The target is the ribosomal silencing factor RsfS from Pseudomonadota.

Target sequence: MKSSSSPEHTPPSVPNPTSLQRWVSNPSLLAQTVIQALEDIKAKDIEQLEVRTLTSLFDTLIIASADSTRQTRALARHVEDQVRALGAPILSTEGQHSGEWILVDLGSVIVHIMQPAVRTYYDLTTLWQRPGNRPEAPPRAA

Starting minibinder sequence: MSGLSEREIALRERLFAVFRENGILERYTKARVEAEDFDDFLDRMLDAIDEIRREGADPSLREALAEVEREIREAQEARRR

Predicted structure:
Amino acid sequence: MKSSSSPEHTPPSVPNPTSLQRWVSNPSLLAQTVIQALEDIKAKDIEQLEVRTLTSLFDTLIIASADSTRQTRALARHVEDQVRALGAPILSTEGQHSGEWILVDLGSVIVHIMQPAVRTYYDLTTLWQRPGNRPEAPPRAA
Amino acid sequence: MSGLSEREIALRERLFAVFRENGILERYTKARVEAEDFDDFLDRMLDAIDEIRREGADPSLREALAEVEREIREAQEARRR
Repeated sequence: MKSSSSPEHTPPSVPNPTSLQRWVSNPSLLAQTVIQALEDIKAKDIEQLEVRTLTSLFDTLIIASADSTRQTRALARHVEDQVRALGAPILSTEGQHSGEWILVDLGSVIVHIMQPAVRTYYDLTTLWQRPGNRPEAPPRAA
Repeated sequence: MSGLSEREIALRERLFAVFRENGILERYTKARVEAEDFDDFLDRMLDAIDEIRREGADPSLREALAEVEREIREAQEARRR
């Protein structure tokens, strides 16, 4: 008597759309995939900020650190690989040659992978979270 | 009631897109997070454009930057009225 658990294939409750399409209708899936990719390569101090209320240009900012440029590049590559596996686009990756600050632009999600000194100097997290540094609430048209 | 007009929002989005397309989104990102308000953001974008030119922008990038620089200065003038 083998119950159970069929493992992941539970066709009745959810039609099984391809995973490629789920990221489009579930914005948090893209961010979740990035977080997992960063954890896989042991990034430090992973933070996720929702910025949809601050700008219309993207939804989620993810910031993580790694001590060496070899590790920052490995993180960026793994993020790209996992995002490609979802079928989500990668618009650009910047800074990978130097490795001190790598930006991976995924459209709705922007990822910063920074050595700790660079991260401390710019402190992107505090700048977004300070009450007086909102980029302007999106106004209604007058 | 005041805040950014539709045109000012469009300019901000265009600046993001131009910097994104030319692989200099980090410079846009710095200006956006450091700015205290929209006027300060526009000043910081002009400063970034000047810095990129001094670092040696290729002709295509220089042309894109010149176009958005004019748009920024037009927005600054409109906001002072």

Every structure and every effect on binding described here is a computational prediction, not a measurement.

## Mutant 1: I24L

Does I24L, in the binder's second helix, improve binding over the starting design, our initial reference?

Prediction: No, it is a large regression. Binder Ile24 only grazes target Glu94, yet with leucine the complex can no longer be modelled with confidence. So light a contact does not explain the loss. Isoleucine branches nearer the backbone than leucine, and that shape may help hold this part of the binder in place.

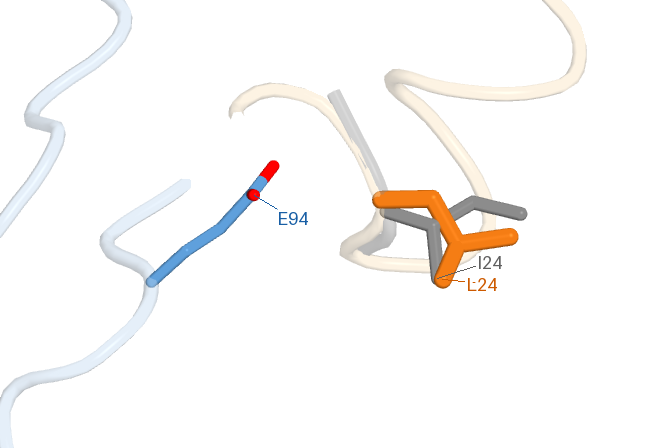
I24L laid onto the earlier design's pose near target Glu94, with the old side chain gray, the new one orange and target residues blue. Throughout, dashed lines are the polar contacts of just the one model drawn; the description keeps to bonds found in a majority of the models.

## Mutant 2: Y28W

Suppose we can only afford mutants that improve binding. Does Y28W, also in the second helix, qualify?

Prediction: It qualifies; binding goes up by a large margin. Binder Tyr28 has no steady contact with the target, whereas Trp28 rests against target Trp128. The larger indole ring probably reaches an aromatic surface that tyrosine leaves uncovered. Y28W is carried forward in the new reference.

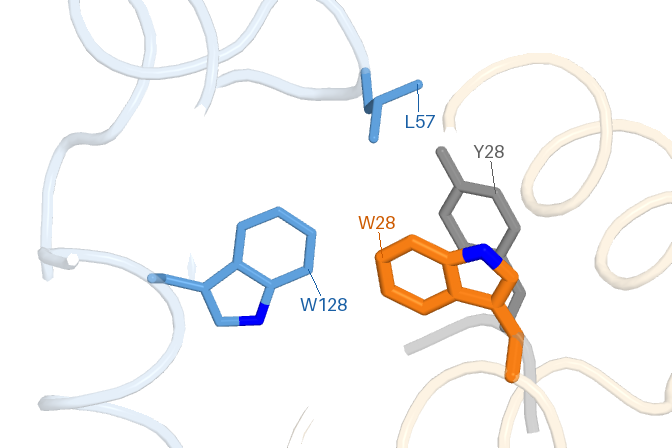
Y28W with target Leu57 and Trp128.

## Mutant 3: E26M

Is E26M, in the same helix, worse at binding than the reference?

Prediction: No, it is better. Binder Glu26 lies against target Glu94, Trp101 and Leu103 and makes a backbone hydrogen bond to Glu94, but it also brings two negative charges together. Met26 keeps all those contacts without the charge. The gain likely comes from relieving repulsion and giving Trp101 and Leu103 a nonpolar neighbor. E26M joins Y28W in the reference.

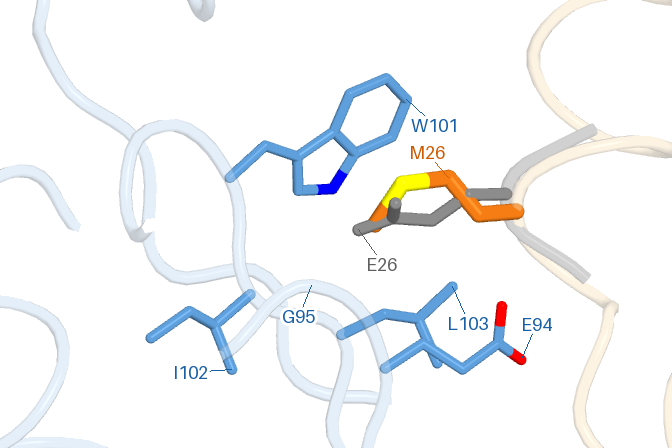
E26M with target Glu94, Gly95, Trp101, Ile102 and Leu103.

## Mutant 4: M26D

Does M26D, at the same position, bring an improvement in binding?

Prediction: No, a large regression. Binder Asp26 keeps the backbone hydrogen bond to target Glu94 but puts a negative charge beside it again. It also loses methionine's contacts with target Trp101 and Leu103, and the binder shifts. Comparing all three residues suggests that both length and neutrality matter: glutamate has the reach, methionine has both, and aspartate has neither. Met26 stays.

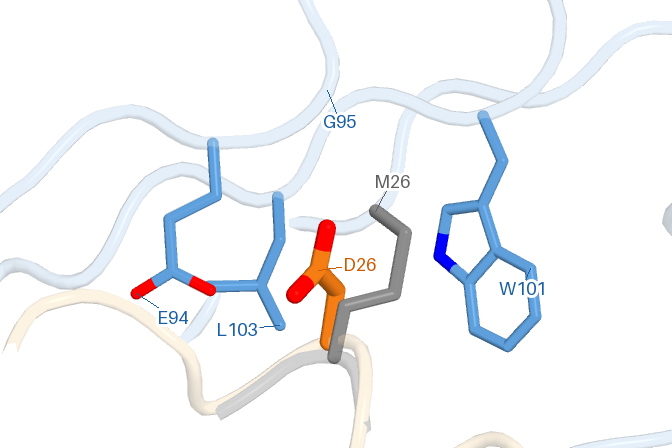
M26D with target Glu94, Gly95, Trp101 and Leu103.

## Mutant 5: S2D

If only better binders earn a place, does S2D, in the binder's N-terminal loop, earn one?

Prediction: It doesn't; binding is flat. Neither Ser2 nor Asp2 touches the target consistently, so the added negative charge has no steady partner there. The reference keeps serine.

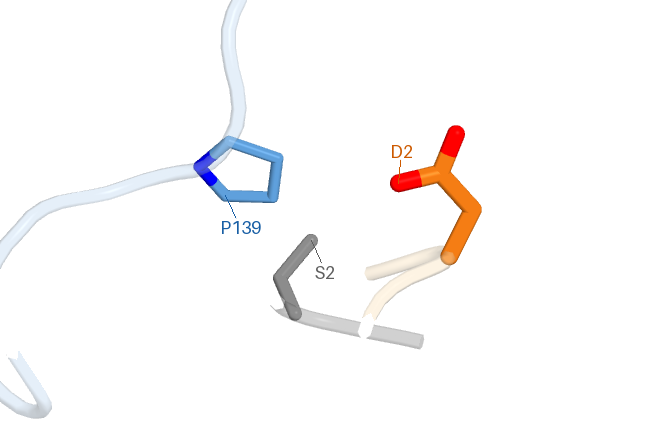
S2D near target Pro139, with the old binder laid onto the new pose.

## Mutant 6: I9M

Does I9M, in the binder's first helix, bind worse than the reference?

Prediction: No, they are comparable. Binder Ile9 just brushes Arg134 in a target loop, and the more flexible Met9 finds no lasting contact. That marginal touch seems to contribute little. The substitution is not kept.

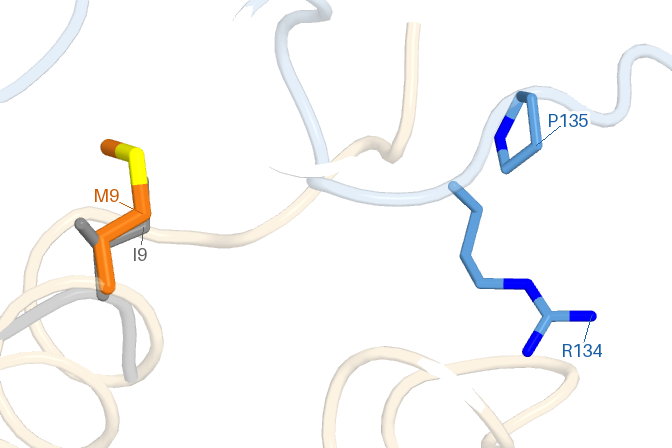
I9M with target Arg134 and Pro135.

## Mutant 7: E36Y

Is E36Y, in the loop after the binder's second helix, an improvement?

Prediction: No; binding is neither better nor worse. Glu36 has no stable contact with the target, and Tyr36 gains none. An aromatic ring probably needs a surface within reach to be useful. The reference is unchanged.

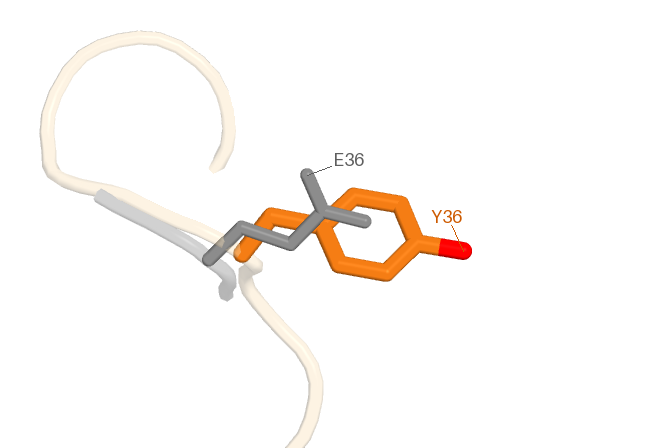
E36Y, with no target residue close enough to draw.

## Mutant 8: E6D

With room in the budget only for gains in binding, does E6D, in the first helix, make the cut?

Prediction: It doesn't; binding stays level. The substitution preserves the charge and shortens the side chain by one carbon. Neither Glu6 nor Asp6 engages the target steadily, so length appears to matter little here. Glu6 remains.

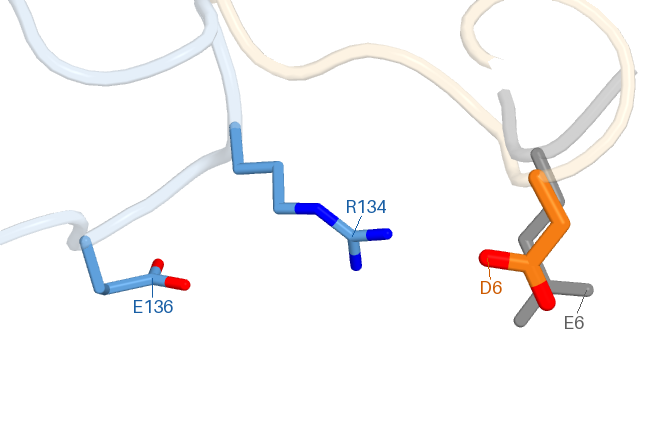
E6D with target Arg134 and Glu136.

## Mutant 9: S2Q

Does S2Q, back in the N-terminal loop, weaken binding?

Prediction: No, it is on a par with the reference. Glutamine can reach farther than serine to form hydrogen bonds, but Gln2, like Ser2, settles on no target partner. It is not carried forward.

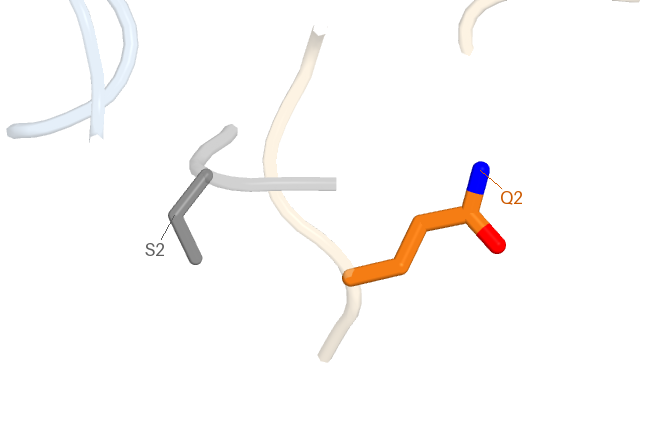
S2Q, with the old binder laid onto the new pose and no target residue close enough to draw.

## Mutant 10: R20P

Does R20P, in the first helix, represent an improvement in binding?

Prediction: No, binding falls sharply. Binder Arg20 forms a salt bridge with target Asp105, lies against Asp105 and Gly107, and hydrogen-bonds to the backbones of target Leu57 and Gly107. Pro20 loses all of this and merely skims target Leu91 and Ser92.

The binder shifts: its Arg12 now meets target Trp128, but its Leu25 loses a backbone hydrogen bond to target Glu94. The missing polar network probably explains much of the drop, and proline, lacking a backbone NH, may also distort the helix. Arg20 stays.

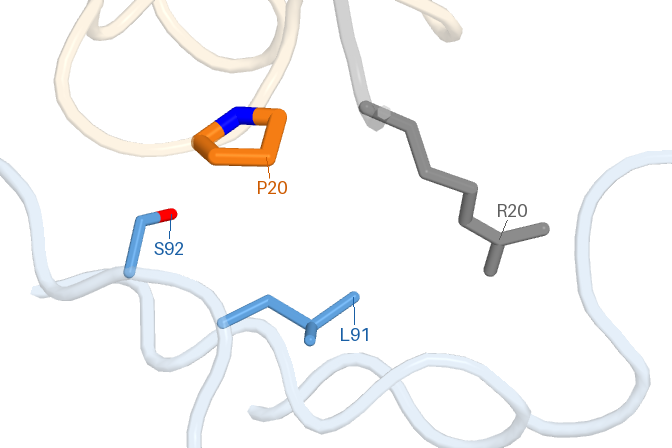
R20P near target Leu91 and Ser92, with the old binder laid onto the new pose.

## Mutant 11: E36M

If we pay only for stronger binding, is E36M, in the loop after the second helix, worth making?

Prediction: It isn't; binding is flat. Neither Glu36 nor Met36 holds a contact with the target. The same exchange helps at binder position 26, but here there is no evident repulsion to relieve or hydrophobic patch to cover. Glu36 is retained.

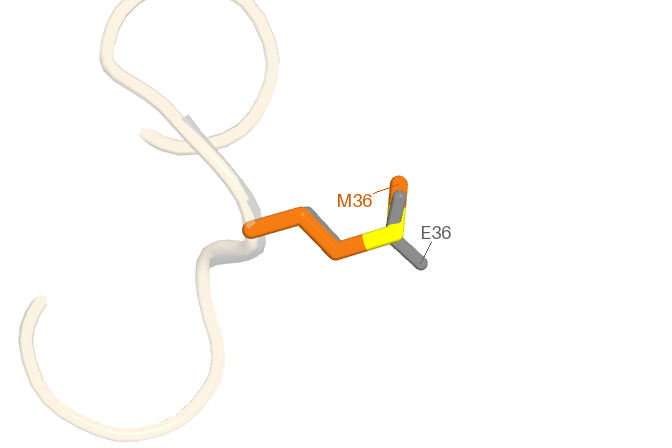
E36M, with no target residue near enough to show.

## Mutant 12: R20Y

Is R20Y, in the first helix, worse at binding than the reference?

Prediction: Yes, worse. Binder Tyr20 sits against target Leu57, Phe58 and Asp105 and still hydrogen-bonds to the Gly107 backbone. However, it gives up arginine's salt bridge to Asp105 and hydrogen bond to the Leu57 backbone.

The binder also moves. Its Glu13 trades contact with target Leu57 for Pro135, while its Trp28 and Arg32 lose target Trp128 and Leu127, respectively. Retaining some local contacts may be why tyrosine costs less than proline, but both results point to a need for arginine's charge and hydrogen bonds. The reference keeps Arg20.

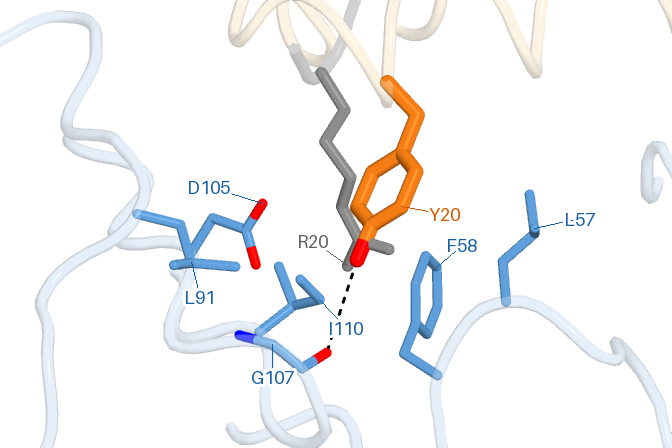
R20Y with target Leu57, Phe58, Leu91, Asp105, Gly107 and Ile110.

## Mutant 13: E36L

Does E36L, again in the loop after the second helix, improve binding?

Prediction: No; it neither helps nor hurts. The binder's pose shifts, but Leu36 has no more steady contact with the target than Glu36. With tyrosine, methionine and leucine all making little difference, this position appears to lie outside the interface. The reference stands.

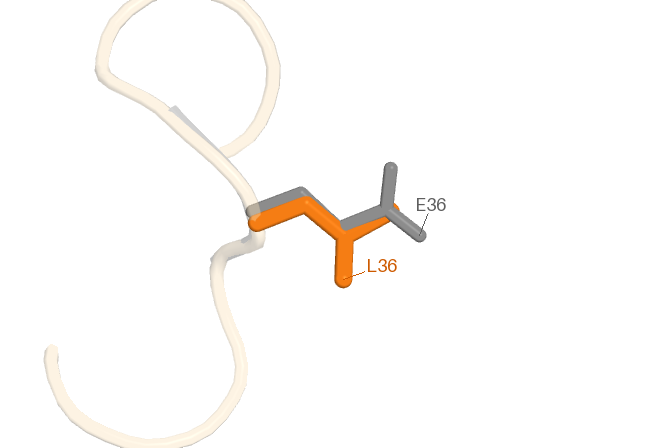
E36L, with no target residue within drawing distance.

## Mutant 14: S2A

Given a budget reserved for improved binders, does S2A, in the N-terminal loop, qualify?

Prediction: It doesn't; binding is about the same. Removing serine's hydroxyl leaves position 2 still without a steady target contact. Elsewhere, binder Phe16 picks up target Ile110, to no apparent benefit. Ser2 stays.

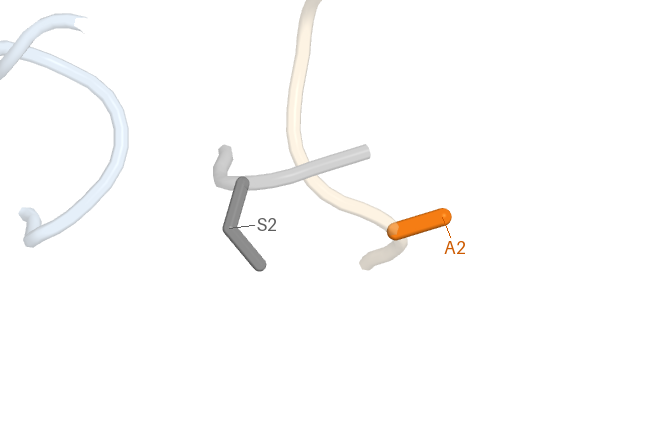
S2A, with the old binder laid onto the new pose and no target residue near enough to show.

## Mutant 15: F16W

Does F16W, in the first helix, bind less well than the reference?

Prediction: No, the two are comparable. Binder Phe16 nestles against target Leu57, Phe58 and Trp128, and Trp16 keeps these while adding Ile110. The hydrophobic patch accommodates the larger ring, but phenylalanine may already cover the part that matters. Phe16 is retained.

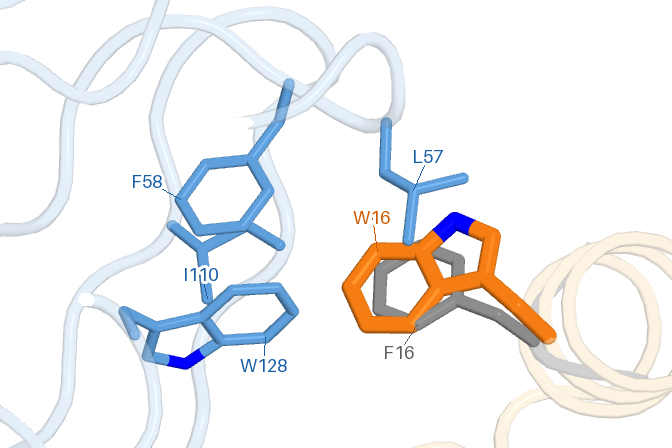
F16W with target Leu57, Phe58, Ile110 and Trp128.

## Mutant 16: V33P

Is V33P, in the second helix, an improvement in binding?

Prediction: No, a regression. Binder Val33 leans on target Tyr122 and Leu127, while Pro33 keeps only Leu127. The pose shifts, binder Glu34 loses its hydrogen bond and packing with Tyr122, and binder Arg20 no longer lies against target Asp105. Proline likely disturbs the helix that presents both Val33 and Glu34 to Tyr122. Valine stays.

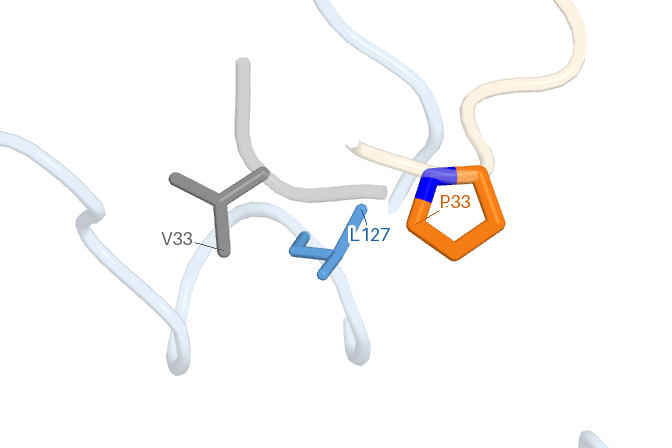
V33P near target Leu127, with the old binder laid onto the new pose.

## The resulting design

The best design is mutant 3, carrying E26M/Y28W. It is predicted to bind far better than the start, with a confidently modelled interface.

Final sequence: MSGLSEREIALRERLFAVFRENGILMRWTKARVEAEDFDDFLDRMLDAIDEIRREGADPSLREALAEVEREIREAQEARRR

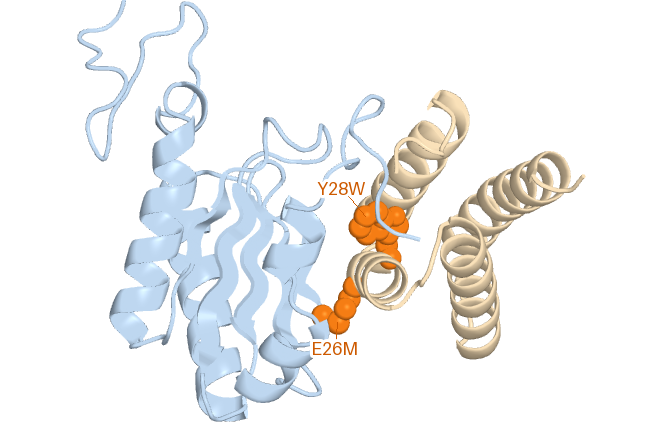
The whole final complex, with the target pale blue, the binder pale orange and the side chains that differ from the start as orange spheres.

## What RsfS wants from a binder

On the first helix, the predictions favor arginine at binder position 20, pairing with target Asp105 and hydrogen-bonding to nearby backbone. At 16, either phenylalanine or tryptophan suits target Leu57, Phe58 and Trp128. Binder Glu13 adds a hydrogen bond to target Ser56, though it is never varied.

On the second helix, they favor tryptophan at 28 against target Trp128, and a long, uncharged side chain such as methionine at 26 against target Trp101 and Leu103. The backbone of binder residues 24 to 26 hydrogen-bonds to target Glu94, while binder Val33 and Glu34 hold target Tyr122.

The predictions argue against an acidic residue at 26, leucine at 24, tyrosine at 20, and proline at 20 or 33. The substitutions tried at binder positions 2, 6, 9 and 36, which have little or no target contact, leave predicted binding about the same.